# Nanobody substitutions against a DUF2188 domain-containing protein

The target is a DUF2188 domain-containing protein from Erythrobacteraceae.

Target sequence: MIEYRFLTPRRRGKWYSTLGQAQAAANRIGAGFLDPGGTFVPYRGTVLEMREKTRPGIETEAPASGASA

Starting nanobody, numbered sequentially along the chain: QLQLVESGGGLVQPGGSLRLSCEASGFISRYDLMGWYRQAPGKQRELVAFIYNPESINYADSVKGRFTISRDNAKNTVYLQMNSLRPEDTAIYYCAKIGPAPGSGPNSDYYYWGKGTPVTVSS

Here is the predicted structure of the unmutated complex.
Amino acid sequence: MIEYRFLTPRRRGKWYSTLGQAQAAANRIGAGFLDPGGTFVPYRGTVLEMREKTRPGIETEAPASGASA
Amino acid sequence: QLQLVESGGGLVQPGGSLRLSCEASGFISRYDLMGWYRQAPGKQRELVAFIYNPESINYADSVKGRFTISRDNAKNTVYLQMNSLRPEDTAIYYCAKIGPAPGSGPNSDYYYWGKGTPVTVSS
Repeated sequence: MIEYRFLTPRRRGKWYSTLGQAQAAANRIGAGFLDPGGTFVPYRGTVLEMREKTRPGIETEAPASGASA
Repeated sequence: QLQLVESGGGLVQPGGSLRLSCEASGFISRYDLMGWYRQAPGKQRELVAFIYNPESINYADSVKGRFTISRDNAKNTVYLQMNSLRPEDTAIYYCAKIGPAPGSGPNSDYYYWGKGTPVTVSS
């Protein structure tokens, strides 16, 4: 399973199990908008991070980038 | 309706290279998440690579350093450059678009699949 989060210059999103949930969270904080067709359009500086759900250890922290939630 | 058409597959010797292309038709935003999956005979379909933009790329561990995903948004095309091919890379390679189905809430992603392009790595 792939997990998704959006990062902006000002905020670090939570990890979500679906792209749609990550996009909805990003939209709610103003990191982008939904166009008339329902496609999420990120503003400049908004970046999608992805990770595999594989759990080789216990992940208890949510660092700014490149880490598990 | 969205159609994804893969091309560039074929027979190649171990150590060789192939470049796969995935052309999208229909309604697709240049902000869509695109990727490649593969399925070998008797195995489940597995992730190869995803791309959202040049900085939002993910590779399966088995292909890191050998495969490169890229996209040309002006051409609605996603590429997979495959180098240093091995027999275990033999599979049908599928292009995918990932995102919410039209009219669905955020709790469900939908995969839009191409028909696949076969790649065989054998001497």

Every structure and outcome here comes from a computed prediction of the interface rather than from a measurement.

## Step 1

Q: What happens when P100L and D109N are made together in the binder's CDR3?

A: Predicted binding is about the same, and the starting design remains the baseline. Binder P100 only grazes target G20 and Q23, whereas D109 rests against target T18 and L19 and hydrogen-bonds to the backbone of L19 and G20. The variant has no reliable pose, so contacts cannot explain the result or show that either position is dispensable.

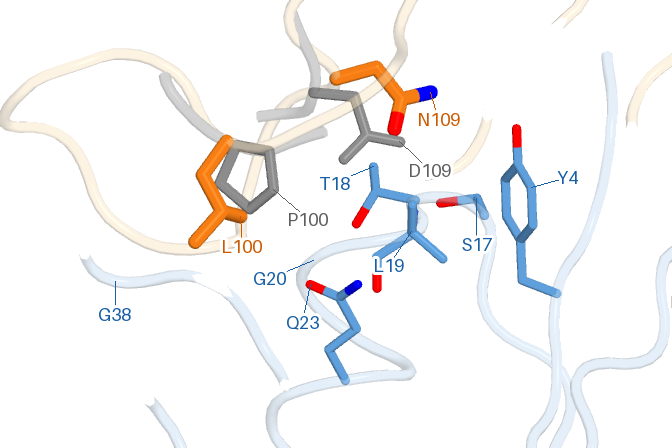
D109N and P100L are overlaid on the earlier pose near target T18, L19, G20 and Q23, with old side chains gray, new ones orange and target residues blue. The close-ups each come from a single predicted structure, whose polar contacts are dashed; the text goes by what most predictions agree on, which may be fewer bonds.

## Step 2

Q: How does the binder fare with Y31W in CDR1 and F50L in CDR2?

A: The modelled interaction gets much stronger, and both substitutions enter the baseline. Their partners are unchanged: binder position 31 lies against target V41 and P42, and position 50 against target I2 and M50. Tryptophan may cover its patch more fully, or leucine may fit more comfortably than a rigid ring, but this step cannot separate the effects.

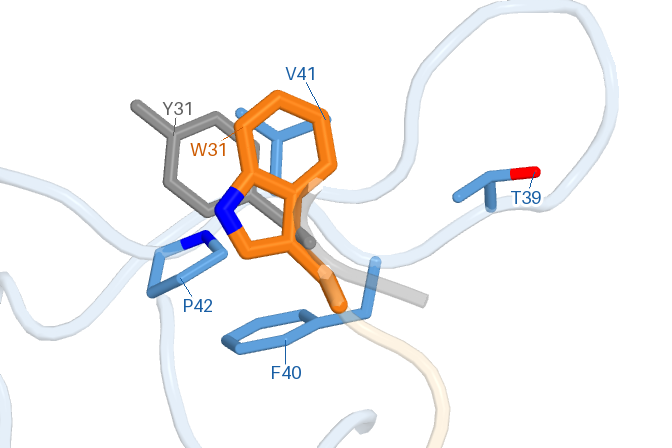
Y31W is shown beside target T39, F40, V41 and P42.

## Step 3

Q: What does L33E do in the binder's CDR1?

A: Predicted affinity decreases sharply, so L33 stays. The leucine sits against target Y4, L19 and M50, a largely hydrophobic group, while the glutamate variant cannot be placed with confidence. A likely reason is the cost of burying a charge with nothing to compensate it.

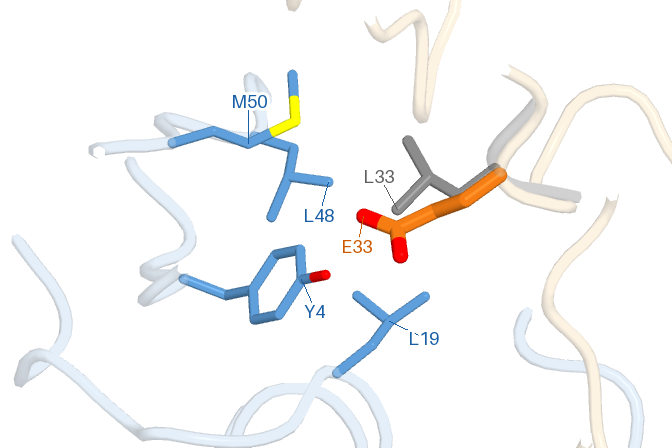
L33E is overlaid on the earlier pose among target Y4, L19, L48 and M50.

## Step 4

Q: What follows from N58H in the binder's CDR2?

A: This substitution is predicted to improve binding and is carried forward. Asparagine touches only target M50. Histidine keeps that contact, extends along the target strand to R51 and E52, and hydrogen-bonds to E52. Its ring probably suits this spot by offering both a packing surface and polar nitrogens.

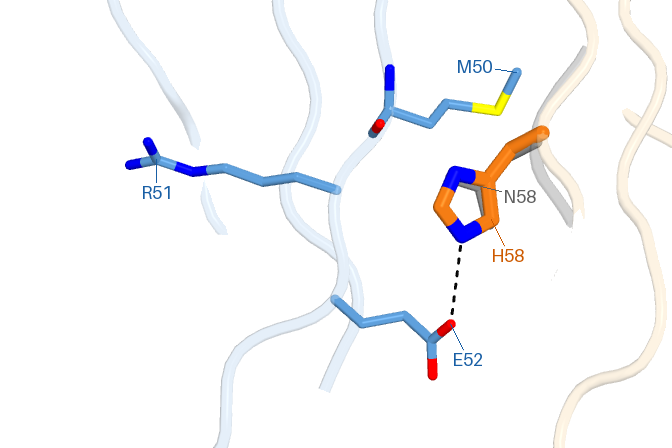
N58H is shown with target M50, R51 and E52.

## Step 5

Q: How does N107H, in the binder's CDR3, affect the prediction?

A: Predicted affinity is essentially unchanged, and the baseline keeps N107. Both side chains hydrogen-bond to target Q21, and histidine also leans against it. The added packing brings no evident benefit, suggesting that either polar residue serves here.

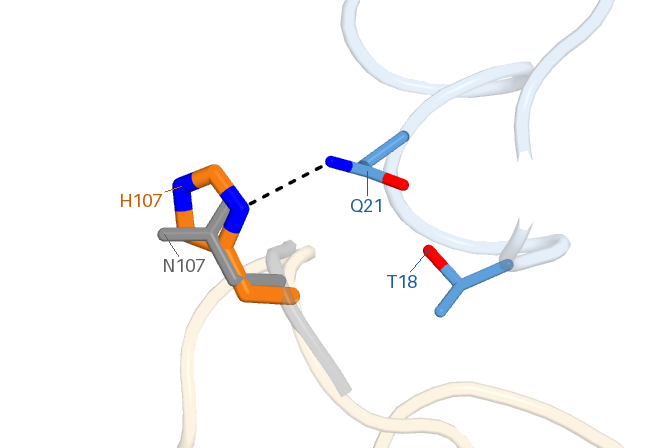
N107H appears next to target T18 and Q21.

## Step 6

Q: What is the effect of P106W in the binder's CDR3?

A: The modelled interaction holds about level, so P106 remains. Proline lies against target G20 and Q21, and its backbone hydrogen-bonds to T18 and Q21. Tryptophan keeps these partners and reaches target A24, but binder N107 loses its hydrogen bond to Q21. The gain and loss may cancel, or neither may matter much.

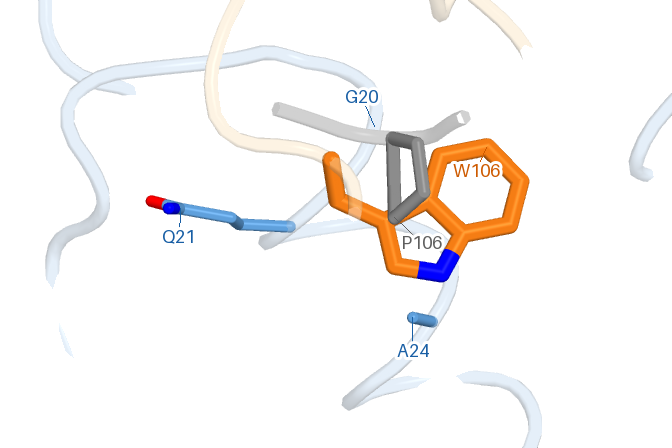
P106W is shown alongside target G20, Q21 and A24.

## Step 7

Q: What happens when Y52F removes a hydroxyl from the binder's CDR2?

A: Predicted binding is stronger, and F52 joins the baseline. The ring still meets target F6, P42 and L48 and now also contacts F40. Next door, binder N53 gains a hydrogen bond to the backbone of target T46. The nonpolar cluster plausibly accommodates the ring better without its polar tip.

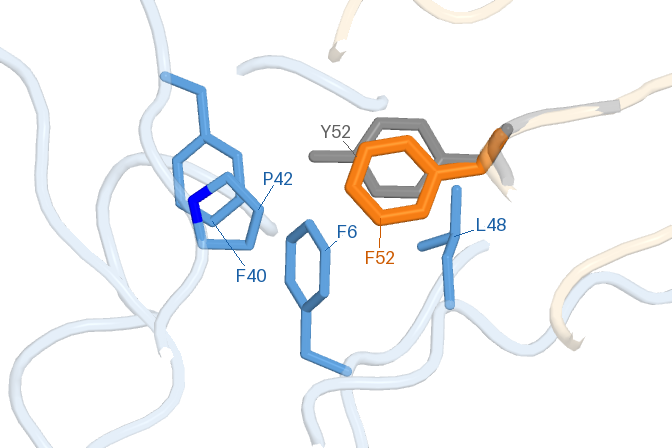
Y52F is shown among target F6, F40, P42 and L48.

## Step 8

Q: What results from combining W31Y in the binder's CDR1 with F52Y in CDR2?

A: The pair is predicted to impair binding, so W31 and F52 stay. Binder position 31 still touches target V41 and P42, but Y52 lacks the contact with target F40, and binder N53 loses its bond to the target T46 backbone. Undoing step 7 could account for the decline, which leaves the separate value of W31 unresolved.

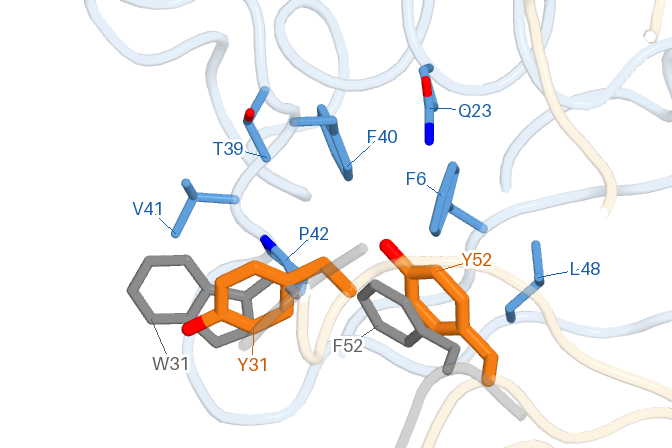
F52Y and W31Y appear with target F6, F40, V41, P42 and L48.

## Step 9

Q: How does the binder respond to P100R in CDR3?

A: There is little change in predicted binding, and P100 is retained. In this baseline, proline rests on target G20, whereas arginine merely brushes G20, Q23 and L34. The long, charged side chain appears to find no firm partner.

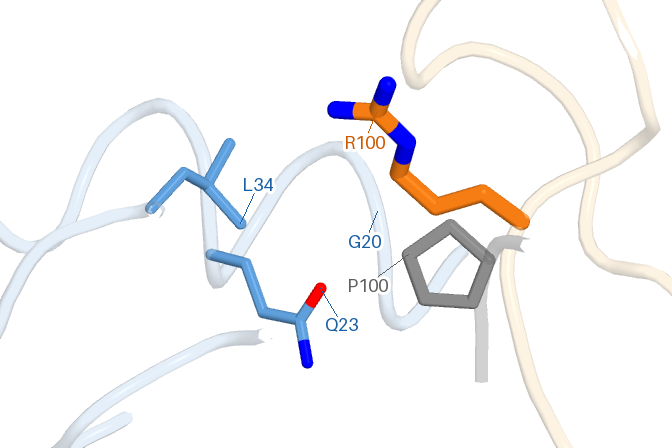
P100R is shown near target G20, Q23 and L34.

## Step 10

Q: What do N53S in the binder's CDR2 and P106L in CDR3 do together?

A: Predicted affinity stays about where it is, and neither substitution is kept. Serine makes no consistent target contact, giving up the hydrogen bond from binder N53 to the target T46 backbone. Leucine, like proline, contacts target G20 and Q21 and bonds through its backbone to T18 and Q21, although binder N107 loses its bond to Q21. The lost bonds may contribute little, unless leucine offsets them.

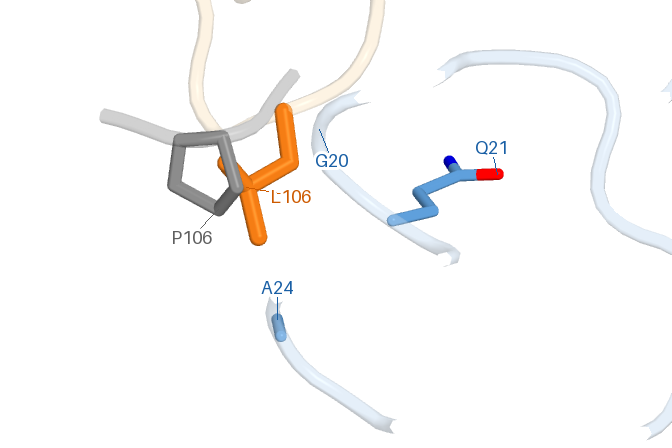
P106L is shown beside target G20, Q21 and A24.

## Step 11

Q: What is the outcome of L50F with S56L, both in the binder's CDR2?

A: The modelled interaction gets far weaker, and the baseline stands. Binder L50 contacts target I2 and M50, while S56 sits against target L48 and hydrogen-bonds to its backbone. No dependable pose emerges for the variant. Phenylalanine may crowd its site, and leucine lacks serine's small size and hydroxyl, but either substitution or both could be responsible.

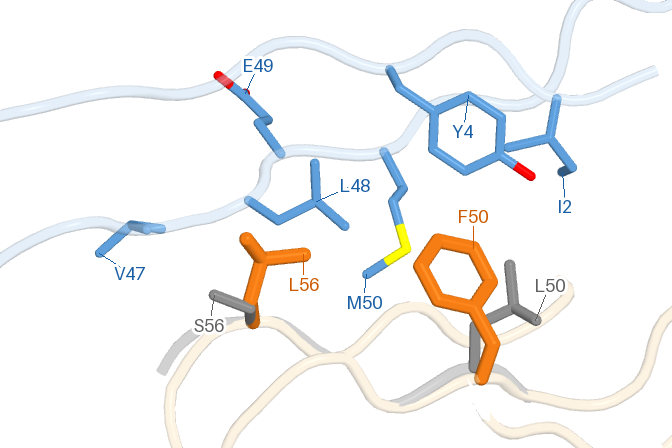
S56L and L50F are overlaid on the earlier pose near target I2, L48 and M50.

## Step 12

Q: What does L50Y do in the binder's CDR2?

A: Predicted binding is weaker, so L50 stays. Tyrosine touches the same target residues, I2 and M50, and binder L33 gains a contact with target L48, so the contacts alone do not explain the decline. Together with steps 2 and 11, the result suggests that leucine fits this site better than an aromatic ring.

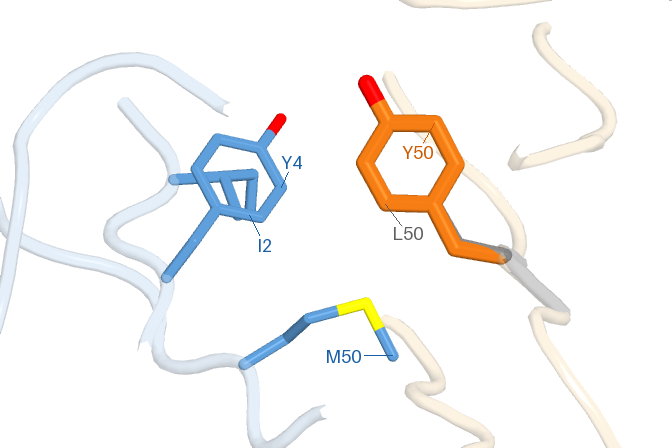
L50Y appears with target I2, Y4 and M50.

## Step 13

Q: How does Y111V, in the binder's CDR3, compare with the baseline?

A: The two have similar predicted affinity, and Y111 is kept. Tyrosine lies against G66 in a loop near the target's C-terminus, while valine has no lasting contact with the target. That loop contact seems to add little.

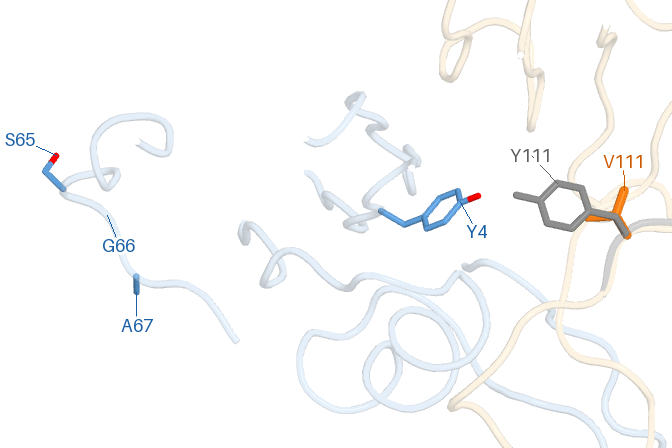
Y111V is shown with target Y4, S65, G66 and A67.

## Step 14

Q: What happens with L33Q in the binder's CDR1?

A: It is predicted to impair binding severely and is not carried forward. Leucine contacts target Y4 and L19 in the baseline. With glutamine the binder adopts a different pose, in which Q33 meets target V47 and L48 and hydrogen-bonds to the L48 backbone. Since glutamine is neutral, the trouble here and in step 3 probably goes beyond charge to the loss of a well-fitting nonpolar side chain.

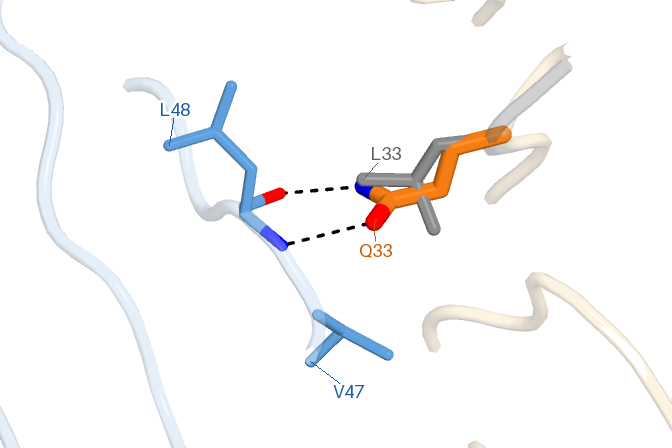
L33Q is shown near target V47 and L48, with the old binder overlaid on the new pose.

## Step 15

Q: What comes of pairing L33Y in the binder's CDR1 with H58W in CDR2?

A: Predicted affinity decreases greatly, and both substitutions are dropped. The pose shifts, and binder Y33 touches target L19 and L48 but not Y4. Binder W58 contacts target I2, M50 and E52, without histidine's R51 contact or hydrogen bond to E52. Elsewhere, binder L47, L50 and F52 lose contact with target E52, I2 and F6, respectively. The added bulk may push the surfaces out of register, though this step cannot assign that to either ring.

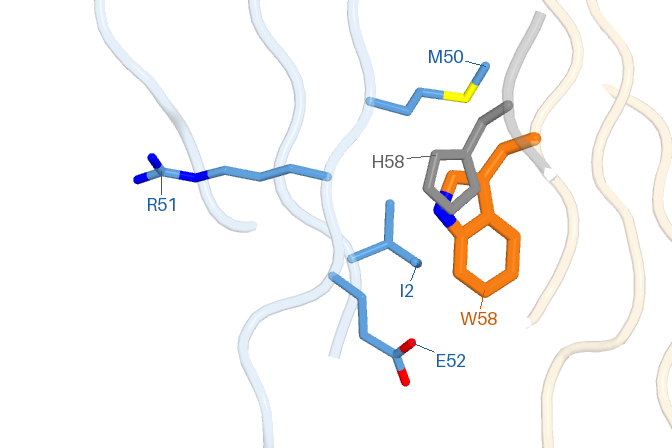
H58W is shown among target I2, M50, R51 and E52.

## Step 16

Q: What is the effect of P106G in the binder's CDR3?

A: Predicted binding hardly moves, and the baseline keeps proline. Glycine gives up the packing against target G20 and Q21 but still hydrogen-bonds through its backbone to T18 and Q21, and binder P100 gains a contact with target Q23. Alongside the tryptophan and leucine variants, this suggests that binder position 106 works mainly through its main chain.

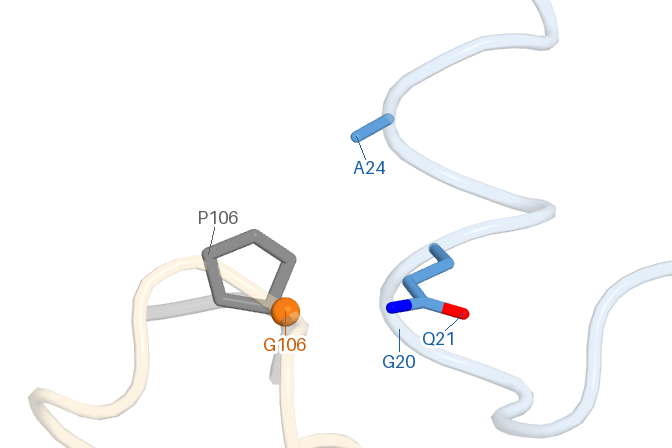
P106G appears beside target G20, Q21 and A24.

## Step 17

Q: How does the binder fare with D109Y in CDR3?

A: The modelled interaction gets much weaker, so D109 stays. Aspartate nestles against target T18 and L19 and hydrogen-bonds to the backbone of L19 and G20. Tyrosine loses those bonds and only skims target Y4, T18 and L19, while binder P100 no longer rests on G20.

Target L19 and G20 begin a helix, where exposed backbone NH groups typically welcome a compact hydrogen-bond acceptor. Asparagine could also play that part, which would fit step 1, although that variant has a second substitution and an uncertain pose.

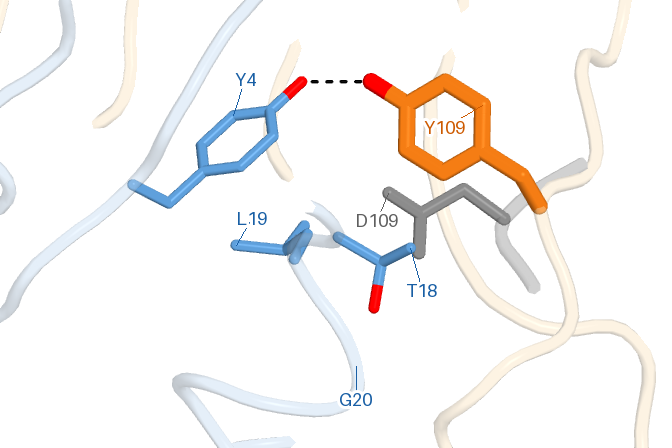
D109Y is shown with target Y4, T18, L19 and G20.

## Step 18

Q: What happens when F27Y adds a hydroxyl to the binder's CDR1?

A: Predicted affinity is much the same, and F27 remains. Phenylalanine makes only glancing contact with target T39, and tyrosine has no persistent partner. The position probably lies too far toward the rim for this change to matter.

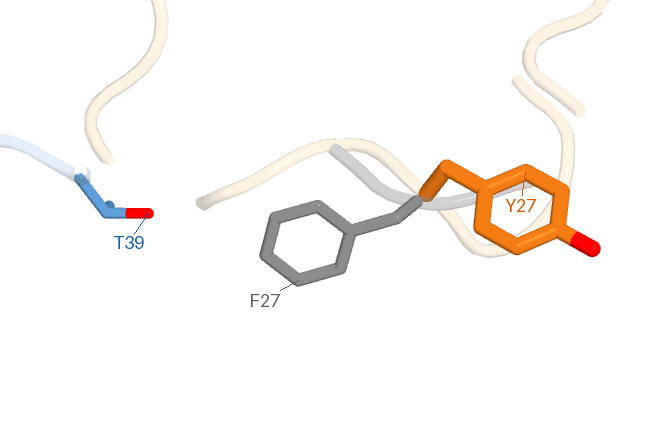
F27Y is shown near target T39.

## Step 19

Q: What does L33Y do on its own in the binder's CDR1?

A: Predicted binding is far weaker, and L33 is retained. Tyrosine keeps the contact with target L19 but trades Y4 for L48. Binder W31 gains a contact with target T39, yet binder L47 and F52 part from target E52 and F6, respectively, and binder N53 loses its bond to the target T46 backbone.

L33Y alone could therefore explain step 15, leaving the effect of H58W unknown. Taken with glutamate and glutamine, it suggests that this site depends on leucine's size and shape as well as its nonpolar character.

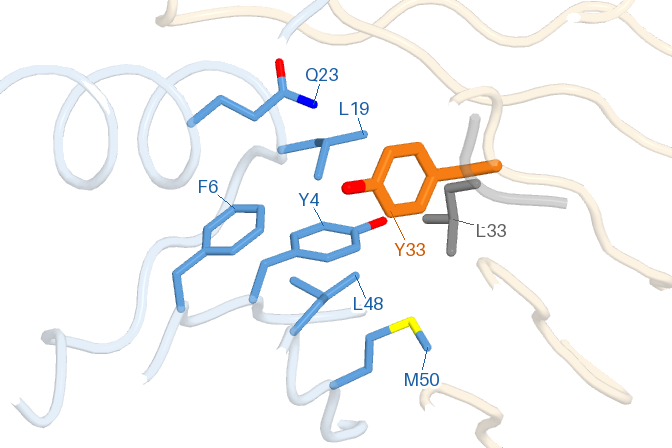
L33Y is shown among target Y4, F6, L19, L48 and M50.

## The final design

The best design carries Y31W, F50L, Y52F and N58H. Its predicted binding is far stronger than that of the starting nanobody, and its interface is modelled with confidence.

Final sequence: QLQLVESGGGLVQPGGSLRLSCEASGFISRWDLMGWYRQAPGKQRELVALIFNPESIHYADSVKGRFTISRDNAKNTVYLQMNSLRPEDTAIYYCAKIGPAPGSGPNSDYYYWGKGTPVTVSS

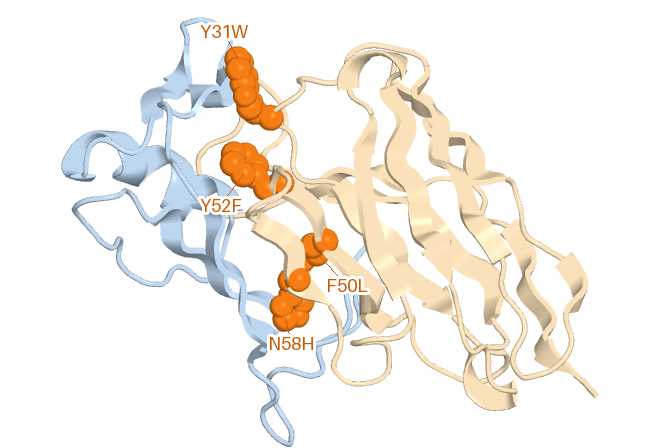
The whole final complex is shown with the target pale blue, the binder pale orange and the side chains that differ from the start as orange spheres.

## What this target wants from a binder

The predictions favor closely fitted nonpolar side chains against the target's strands and the nearby helix. Binder L33 meets target Y4 and L19, binder L50 meets target I2 and M50, and binder F52 sits among target F6, F40, P42 and L48. Binder W31 covers target V41 and P42, although its advantage over tyrosine is never isolated.

Around that core, they favor polar groups with well-placed partners: a compact acceptor such as binder D109 at the backbone of target L19 and G20, and binder H58 beside target E52. Binder S56, bonded to the backbone of target L48, may also be worth keeping, but it is changed only as part of a pair. The substitutions tried at binder positions 27, 53, 100, 106, 107 and 111 make little difference to predicted binding.

The predictions argue against a charged, polar or bulky aromatic residue at binder position 33, an aromatic ring at 50, a hydroxyl on the ring at 52, and a large ring in place of the small acceptor at 109.